# Reading a Helical Repeat Surface: Substitutions in a Nanobody Against a Pentatricopeptide Repeat Protein

The target is a pentatricopeptide repeat-containing protein from *Rubus argutus*, and the sequence shown may be one domain of it. Proteins of this family are built from paired helices and typically bind RNA. The binder is a nanobody, a single antibody domain that reaches its target mainly through three loops, CDR1, CDR2 and CDR3.

The site poses a mixed chemical problem. Greasy side chains on the helices offer surface to cover, but amides, hydroxyls and an acid sit among them. A binder has to bury the former without leaving the latter poorly matched. Every structure here is modelled, and every statement about better or worse binding is a computed prediction, not a measurement.

Both chains are numbered sequentially from the first residue shown.

Target sequence: MKDLDCKANTVTYNVLMQMFAESKSTDMVLKLKKEMDENEVEPNGNTYKVLISMYCAMGHWNNAYKFCREMIEEKCLKPSMPVYEMVLKQLRKAGQLRKHEELVETMVDRGFATRPLAV

Starting nanobody sequence: DVQLVESGGGLVQPGGSLRLSCAASGRTISNDLMGWFRQAPGKEREFVVAILNNFIFDDAVSLEGRFTISRDNAKNTVYLQINSLRPEDTAVYYCASVSYTPNGGDDDPDFISYWGQGTLVTVSS

Predicted structure:
Amino acid sequence: MKDLDCKANTVTYNVLMQMFAESKSTDMVLKLKKEMDENEVEPNGNTYKVLISMYCAMGHWNNAYKFCREMIEEKCLKPSMPVYEMVLKQLRKAGQLRKHEELVETMVDRGFATRPLAV
Amino acid sequence: DVQLVESGGGLVQPGGSLRLSCAASGRTISNDLMGWFRQAPGKEREFVVAILNNFIFDDAVSLEGRFTISRDNAKNTVYLQINSLRPEDTAVYYCASVSYTPNGGDDDPDFISYWGQGTLVTVSS
Repeated sequence: MKDLDCKANTVTYNVLMQMFAESKSTDMVLKLKKEMDENEVEPNGNTYKVLISMYCAMGHWNNAYKFCREMIEEKCLKPSMPVYEMVLKQLRKAGQLRKHEELVETMVDRGFATRPLAV
Repeated sequence: DVQLVESGGGLVQPGGSLRLSCAASGRTISNDLMGWFRQAPGKEREFVVAILNNFIFDDAVSLEGRFTISRDNAKNTVYLQINSLRPEDTAVYYCASVSYTPNGGDDDPDFISYWGQGTLVTVSS
């Protein structure tokens, strides 16, 4: 990739990742995320929104869950409510009730969400 | 009402060249990520090249540097120069944009993507 590593910022990586995610080029999205990390460019909420949305659209609940946990636990970022609900939906569809409850507990414990009444 | 309209496709001989245009209306694209994709019959859409500000992103190893993007902000248009055309370059070529719209401090801004209708490039064998 030409010259992204010297002058690229978080916005540059995010829009490129979004374009690749929409073309279903999963390998390129992950390559950009890795390059971003190697160049010490900090991911933000938009970075994780692209990754999580892509995996949710593919039905890949495990990867969506892993990036959501990384976002919260490693990067200390609050998922937006749409992102959080998207991951919960994928976990319910996949029958992953334990991971669903673990994510709800994490979000509630961090003060990011309230426990749903009828989930 | 945002539209991206590709033009410049057609039938060419191997080794020839074409310049595709993508004219945008309804929004100024000077600050957008603008990209070119292609889709050959029966294949998935494939990334060709993109431009954001003065940075160009491509896969020069896979495409051997035959594809060059440029932008004319005064005409609100991006171009794709395709050189040394080969039969495997036969595809519908799409222009795309990604814009970045802030929506407030609590949520990340929405990405809004626009796609053109495509222009067919046919390279005869």

On the target, the greasy part of the site includes Val11, Val15, Leu16, Met19 and Phe20. Asn14, Gln18, Glu22 and Asn46 supply much of the polar part. The starting nanobody is the first parent sequence, and its modelled placement is too uncertain to assign contacts to its residues. Each design below changes the current parent sequence, and a substitution is carried forward only where the text says so.

## 1. A96E in CDR3

This design replaces the binder's Ala96, a small, neutral residue in CDR3, with glutamate, which is longer and negatively charged. No dependable contact can be assigned to Ala96 beforehand.

Annotation for the binder: A96E is predicted to make it bind the target no differently. The placement of Glu96 is equally uncertain, so the model offers no contact-based explanation. The parent sequence stays as it was, with Ala96.

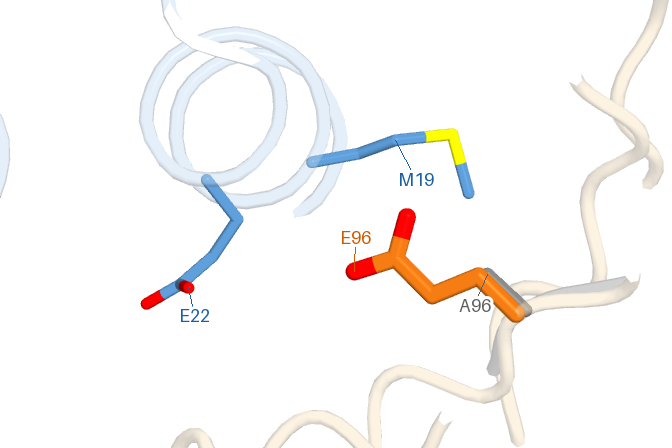
Close-up of A96E, with the old side chain in gray, the new one in orange and target residues Met19 and Glu22 in blue. Here and below, any dashes link polar atoms that lie close in one sampled model; the text goes by what most predictions agree on, which may be fewer bonds.

## 2. Y100W and F111E in CDR3

Two CDR3 substitutions arrive together. Y100W exchanges one aromatic side chain for a larger one, while F111E replaces an aromatic ring with a negatively charged chain. Neither Tyr100 nor Phe111 has a contact that can be read reliably in the parent sequence.

So here's the deal with the Y100W and F111E variant: it is predicted to bind the target worse. Trp100 and Glu111 have no reliable contacts either. Placing a charge where an aromatic ring stood could be costly, but the pair cannot show how much each substitution contributes. Neither is kept.

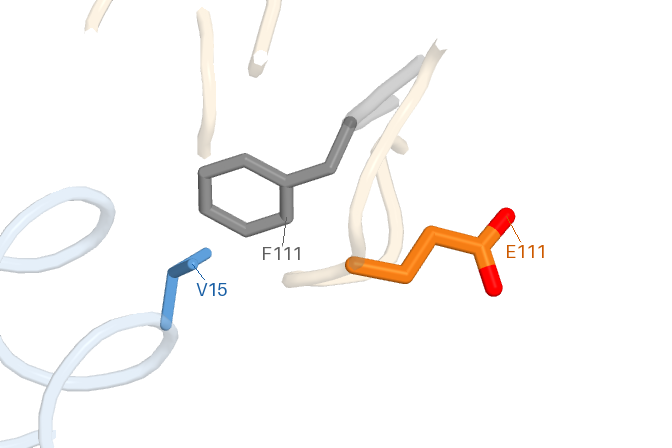
Close-up of F111E beside target residue Val15, with the parent binder laid onto the variant's pose.

## 3. F111Y in CDR3

Here Phe111 of the binder becomes tyrosine. The aromatic ring remains and a hydroxyl is added. As before, the contacts of Phe111 itself are unresolved.

Introducing F111Y is predicted to raise binding to the target. Tyr111 now hydrogen-bonds to the target's Asn14 and lies against Asn14, Val15, Gln18 and Asn46. A likely reason is that tyrosine keeps the ring while adding a polar group suited to this partly polar surface. F111Y is carried forward, so the parent sequence now has Tyr111.

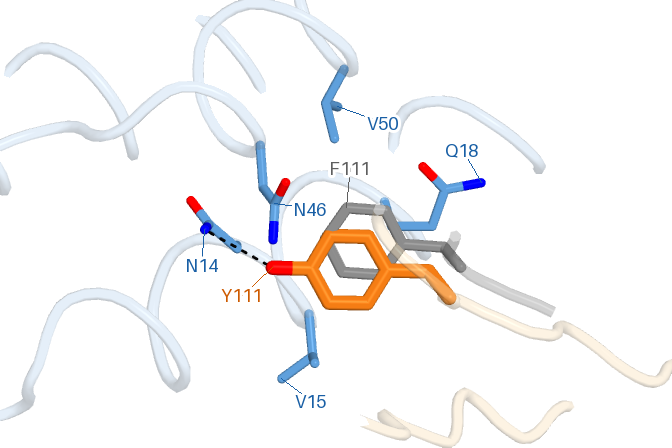
Close-up of F111Y, with target residues Asn14, Val15, Gln18, Asn46 and Val50.

## 4. F57T in CDR2

The binder's Phe57 sits in CDR2, where its ring rests against the target's Met1, Leu4 and Leu16. F57T substitutes a much smaller side chain bearing a hydroxyl.

In simulations of the complex with the target, the F57T variant is predicted to bind less favorably than the parent sequence. Contacts for Thr57 cannot be assigned with confidence. The probable cost is lost greasy surface, since threonine is too small to replace a phenyl ring. Phe57 remains in the parent sequence.

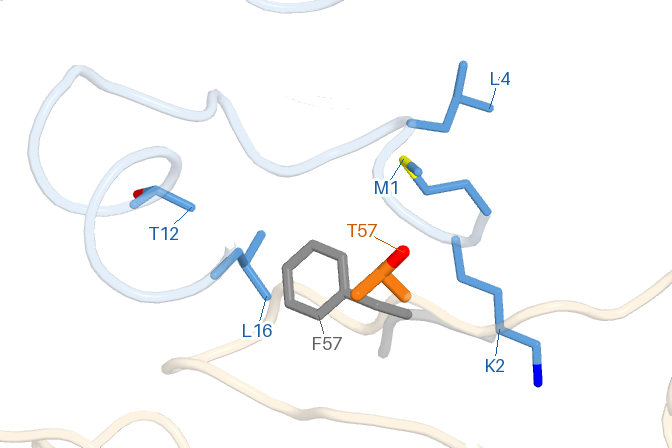
Close-up of F57T, with target residues Met1, Lys2, Leu4, Thr12 and Leu16.

## 5. L33V in CDR1

Leu33 in the binder's CDR1 makes greasy contact with Val15, Leu16 and Met19 of the target. L33V keeps the side chain nonpolar but makes it smaller.

Annotation for the binder: L33V is predicted to make it bind the target worse. The model no longer gives Val33 a trustworthy set of contacts. Because both residues are greasy, the reduced size is the likelier problem. Leu33 stays.

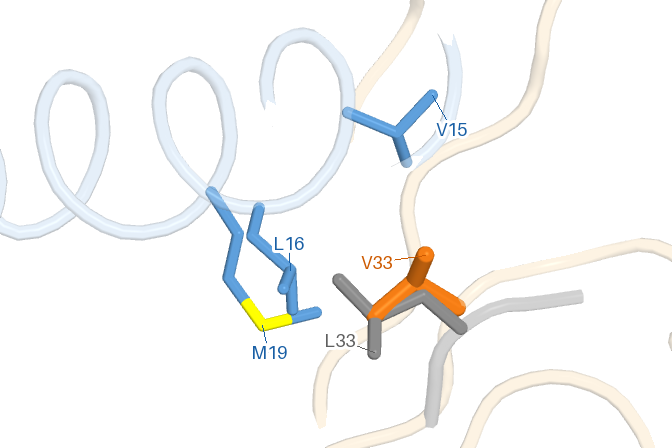
Close-up of L33V, with target residues Val15, Leu16 and Met19.

## 6. F57H in CDR2

This design returns to Phe57, which still touches the target's Met1, Leu4 and Leu16. F57H supplies a smaller aromatic ring that is also polar.

So here's the deal with the F57H variant: it is predicted to bind the target about the same. His57 keeps contact with Leu16, adds Leu32 and hydrogen-bonds to Glu35. Elsewhere, the binder's Phe55 gains contact with Ala8 and Thr12, while Phe37 loses Ser23, Val98 loses Gln18 and Tyr111 loses its packing against Asn14. The new polar contact may offset some lost greasy surface. F57H is not carried forward, and Phe57 stays.

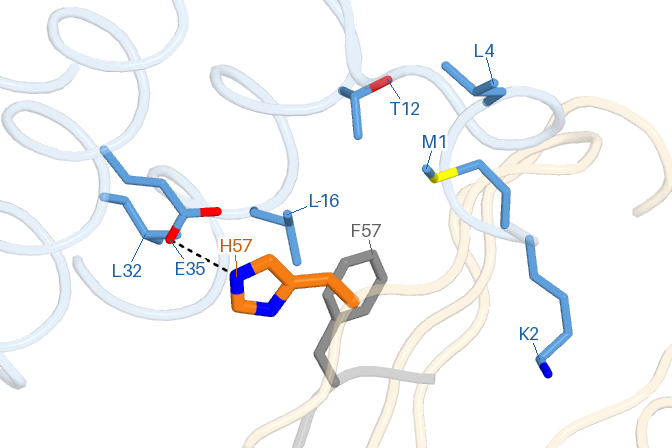
Close-up of F57H, with target residues Met1, Lys2, Leu4, Thr12, Leu16, Leu32 and Glu35.

## 7. D58N in CDR2 and P109G in CDR3

Two loops change at once. D58N removes a negative charge from CDR2, where Asp58 only grazes the target's Met1 and Lys2. P109G replaces a CDR3 proline, which lies lightly near Asn46 and Lys49, with glycine, which has no side chain beyond hydrogen.

Introducing D58N and P109G is predicted to raise binding to the target by a large margin. Neither Asn58 nor Gly109 holds a steady target contact, but the binder shifts. The backbone of Tyr111 now hydrogen-bonds to Gln18, and Ser113 hydrogen-bonds to Gln18 and Glu22. In exchange, Phe37 loses Phe20, Phe57 loses Met1 and Tyr111 no longer packs against Gln18. The improvement may come through these new polar contacts, though the pair does not reveal which substitution matters more. Both are carried forward.

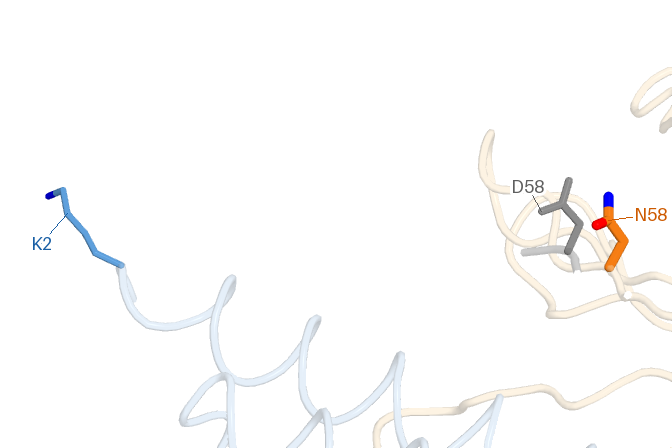
Close-up of D58N, with target residue Lys2.

## 8. D108E in CDR3

In the new parent sequence, the binder's Asp108 has no lasting contact with the target. D108E preserves its negative charge but lengthens the side chain.

In simulations of the complex with the target, the D108E variant is predicted to bind far less favorably than the parent sequence. Glu108 hydrogen-bonds to the target's Ser80, and the binder moves. Tyr111 loses Val11 and its backbone hydrogen bond to Gln18, while Ser113 loses its own hydrogen bond to Gln18. Since the charge is unchanged, the extra length is the likely source of trouble. Asp108 is retained.

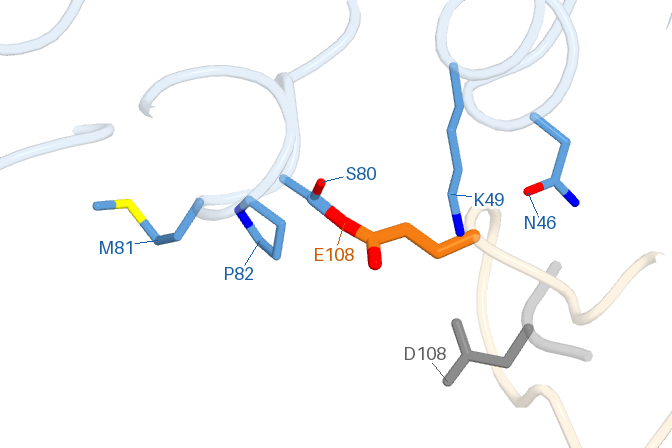
Close-up of D108E, with target residues Asn46, Lys49, Ser80, Met81 and Pro82 and the parent binder laid onto the variant's pose.

## 9. T101V in CDR3

Thr101 of the binder makes no steady contact with the target. T101V keeps a similar size but exchanges a hydroxyl for a greasy methyl group.

Annotation for the binder: T101V is predicted to make it bind the target worse. Val101 makes no steady contact either, yet the pose changes. Asp110 gains a salt bridge with Lys49, Tyr111 packs against Gln18 and Ser113 packs against Glu22. Against those gains, Tyr100 and Tyr111 both lose Val11, and Ser113 loses its hydrogen bond to Glu22. The effect appears indirect, and these exchanges do not fully explain it. Thr101 stays.

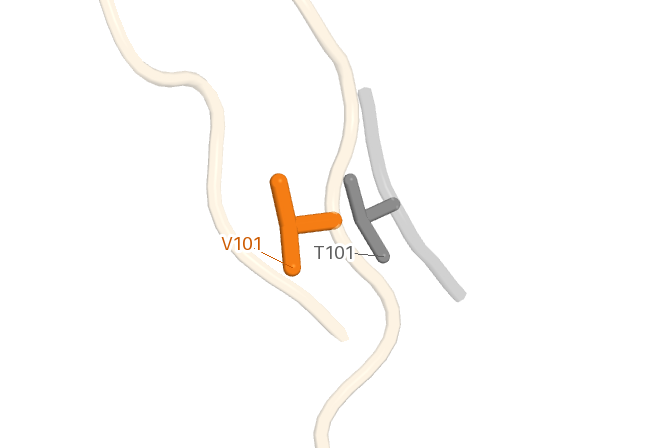
Close-up of T101V, with the parent binder laid onto the variant's pose and no target residue near enough to draw.

## 10. G35A in CDR1 and D106E in CDR3

G35A adds a methyl group in CDR1, where Gly35 lies just at the edge of contact with the target's Met19. D106E lengthens an acidic side chain in CDR3, where Asp106 has no steady target contact.

So here's the deal with the G35A and D106E variant: it is predicted to bind the target far worse. Ala35 still only grazes Met19, and Glu106 remains without a steady partner. The pose shifts, costing Tyr111 its contact with Val11 and its backbone hydrogen bond to Gln18, and costing Ser113 its hydrogen bond to Gln18. Both substitutions add bulk, but their effects cannot be separated. Neither is kept.

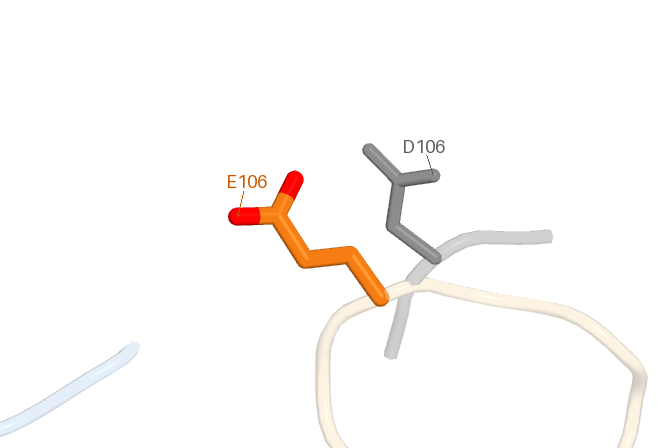
Close-up of D106E, with the parent binder laid onto the variant's pose and no target residue near enough to draw.

## 11. L33V in CDR1, in the current parent sequence

L33V is tested again, now alongside Tyr111, Asn58 and Gly109. Leu33 still covers the target's Val15, Leu16 and Met19.

Introducing L33V is predicted to lower binding to the target. Val33 touches the same three residues. Elsewhere, Asp108 gains a hydrogen bond to Asn46 and Trp115 loses one to Glu22. The smaller side chain probably covers the greasy patch less fully, even though its list of neighbors is unchanged. Leu33 stays.

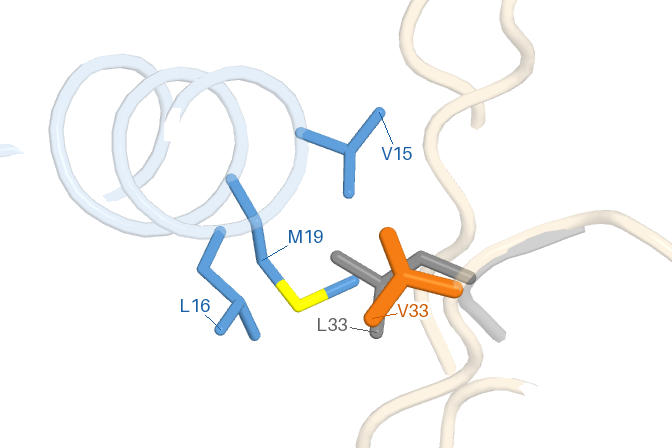
Close-up of L33V in the current parent sequence, with target residues Val15, Leu16 and Met19.

## 12. Y100M and S113D in CDR3

Y100M exchanges an aromatic ring for a flexible greasy chain at a position that touches the target's Val11. S113D replaces a small hydroxyl-bearing residue with a negatively charged one. Ser113 hydrogen-bonds to the target's Gln18 and Glu22.

In simulations of the complex with the target, the Y100M and S113D variant is predicted to bind far less favorably than the parent sequence. Neither Met100 nor Asp113 can be assigned reliable contacts. A negative charge close to Glu22 could be repelled, but the two substitutions are not tested separately. The parent sequence keeps Tyr100 and Ser113.

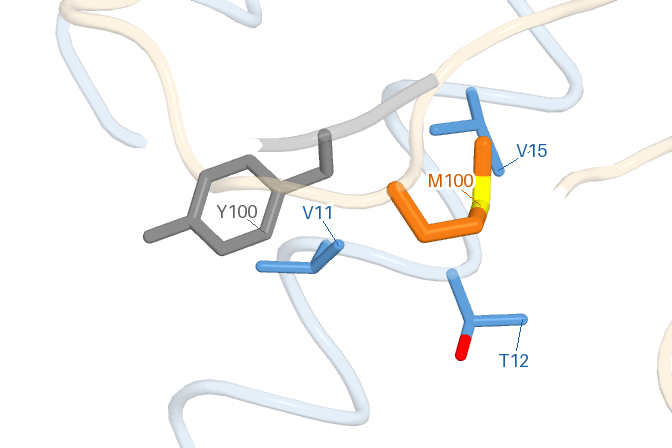
Close-up of Y100M, laid onto the parent's pose, with target residues Val11, Thr12 and Val15.

## 13. L52T in CDR2

The binder's Leu52 lies in CDR2 against the target's Thr12. L52T replaces its greasy side chain with a smaller, more polar one.

Annotation for the binder: L52T is predicted to make it bind the target far worse. Thr52 has no steady target contact. The pose shifts so that Phe37 gains Phe20 and Phe57 gains Met1 and Leu32, while Tyr111 loses Val11. Losing greasy bulk at position 52 is a plausible cause, and the new contacts elsewhere do not appear to compensate. Leu52 remains.

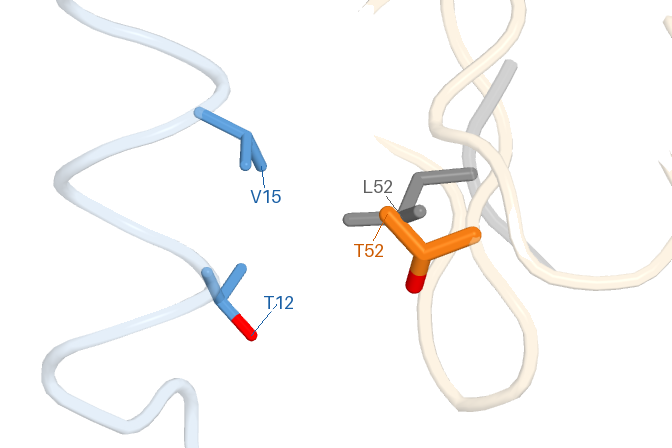
Close-up of L52T, with target residues Thr12 and Val15.

## 14. D106S in CDR3

Asp106 of the binder has no steady contact with the target. D106S removes its negative charge and leaves a small polar side chain.

So here's the deal with the D106S variant: it is predicted to bind the target far worse. Ser106 also lacks a steady contact. Asp110 gains a salt bridge with Lys49, Tyr111 packs against Gln18 and Ser113 packs against Glu22. Tyr100 and Tyr111 lose Val11, and Ser113 loses its hydrogen bond to Glu22. Any effect of residue 106 must be indirect, and the contacts do not explain why the predicted loss is so large. Asp106 stays.

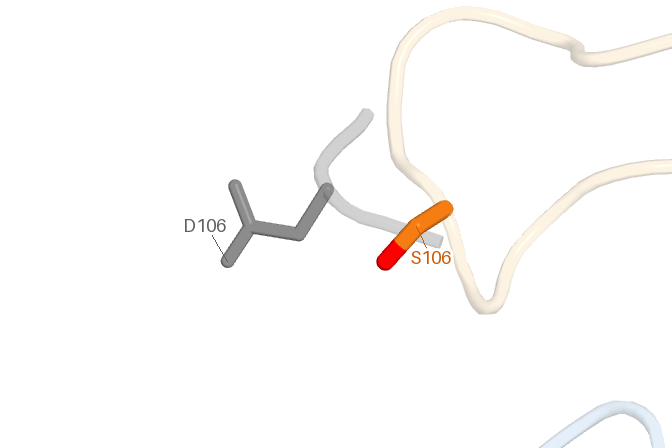
Close-up of D106S, with the parent binder laid onto the variant's pose and no target residue near enough to draw.

## 15. Y111L in CDR3

Tyr111 of the binder packs against the target's Val11, Asn14, Val15 and Asn46. It also hydrogen-bonds to Asn14, and its backbone hydrogen-bonds to Gln18. Y111L removes both the ring and the hydroxyl, leaving a smaller greasy side chain.

Introducing Y111L is predicted to raise binding to the target. Leu111 itself touches less, keeping only Asn14 and Asn46. Meanwhile, the backbones of Asp108 and Gly109 each gain a hydrogen bond to Asn46. The smaller side chain may let the loop sit better here, with those backbone contacts making up for what Tyr111 gives away. Y111L is carried forward, so Leu111 joins the parent sequence.

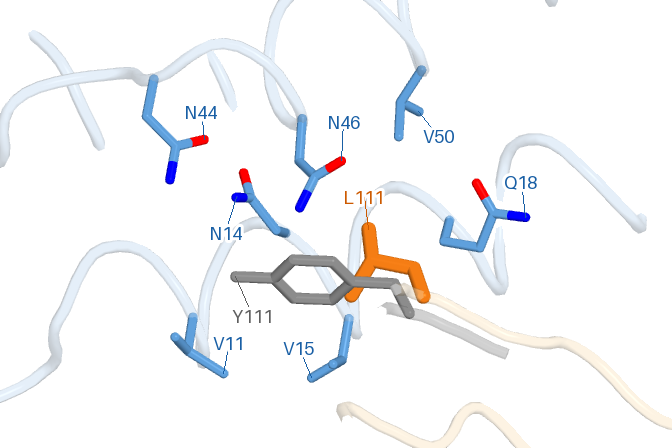
Close-up of Y111L, with target residues Val11, Asn14, Val15, Gln18, Asn44, Asn46 and Val50.

## 16. L33V in CDR1 and T101V in CDR3

This design combines two substitutions in the Leu111 parent sequence. Leu33 touches the target's Val15, Leu16 and Met19, whereas Thr101 has no steady target contact.

In simulations of the complex with the target, the L33V and T101V variant is predicted to bind less favorably than the parent sequence. Val33 keeps Val15 and Met19 but loses Leu16, and Val101 still has no steady contact. Reduced greasy coverage at position 33 may contribute, although this pair does not isolate it. Neither substitution is kept.

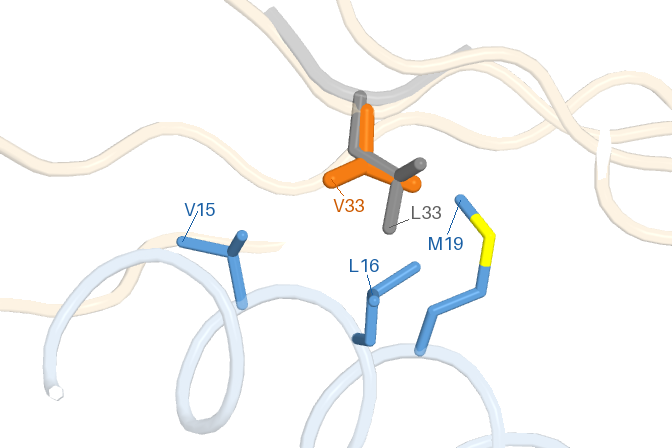
Close-up of L33V in the Leu111 parent sequence, with target residues Val15, Leu16 and Met19.

## The resulting binder

The best design overall is the parent sequence that carries D58N, P109G and, at position 111, leucine in place of the original phenylalanine. It is predicted to bind far better than the starting nanobody, with moderate confidence in the modelled interface.

Final nanobody sequence: DVQLVESGGGLVQPGGSLRLSCAASGRTISNDLMGWFRQAPGKEREFVVAILNNFIFNDAVSLEGRFTISRDNAKNTVYLQINSLRPEDTAVYYCASVSYTPNGGDDDGDLISYWGQGTLVTVSS

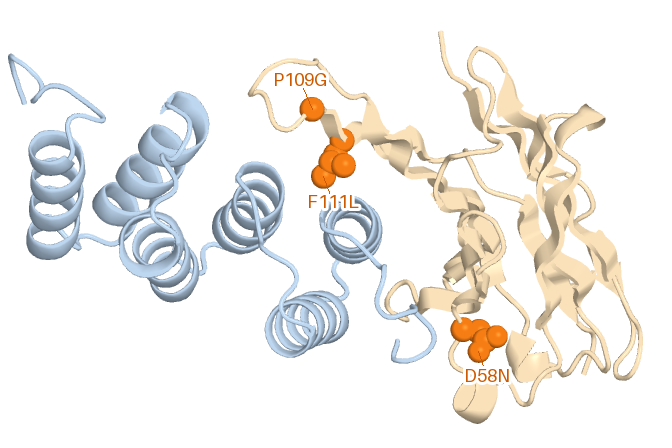
The whole final complex, with the target in pale blue, the binder in pale orange and the side chains that differ from the start shown as orange spheres.

## What this target wants from a binder

The predictions favor a greasy core matched to the target's helices. At binder position 33, they favor leucine over the smaller valine in every parent sequence tested. At position 52, they favor leucine over threonine by a wide margin. Position 57 appears to need an aromatic side chain: phenylalanine and histidine are predicted to perform alike, while threonine does worse. Phe37, Phe47, Val98 and Trp115 also line the final interface, but none of them is varied, so their importance remains open.

Around that core, the predictions favor compact polar contacts. In the final model, Asp108 hydrogen-bonds through its side chain to the backbone of Gly45, and the backbones of Asp108 and Gly109 hydrogen-bond to Asn46. Lengthening Asp108 to glutamate is strongly disfavored in the earlier parent sequence. Ser113 hydrogen-bonds to Gln18; aspartate there fares far worse, but only together with Y100M, so neither change can be blamed alone. Tyr100 touches Val11, and its two replacements also appear only in unfavorable pairs.

Position 111 favors an uncharged side chain that suits its surroundings. Tyrosine improves on phenylalanine in the starting sequence, and leucine improves on tyrosine once Asn58 and Gly109 are present. A hydroxyl is therefore helpful in one setting but not essential in another. Glutamate is disfavored there, though only alongside Y100W.

Residues without direct contacts still deserve caution. The predictions favor keeping Thr101 over valine and Asp106 over serine, even though neither touches the target steadily. Asn58 and Gly109 are strongly favored as a pair, with their separate contributions unknown, while position 96 tolerates glutamate in the starting sequence. Overall, the predictions advise against shrinking the greasy contacts at positions 33 and 52, replacing the ring at position 57 with threonine, or lengthening the acid at position 108.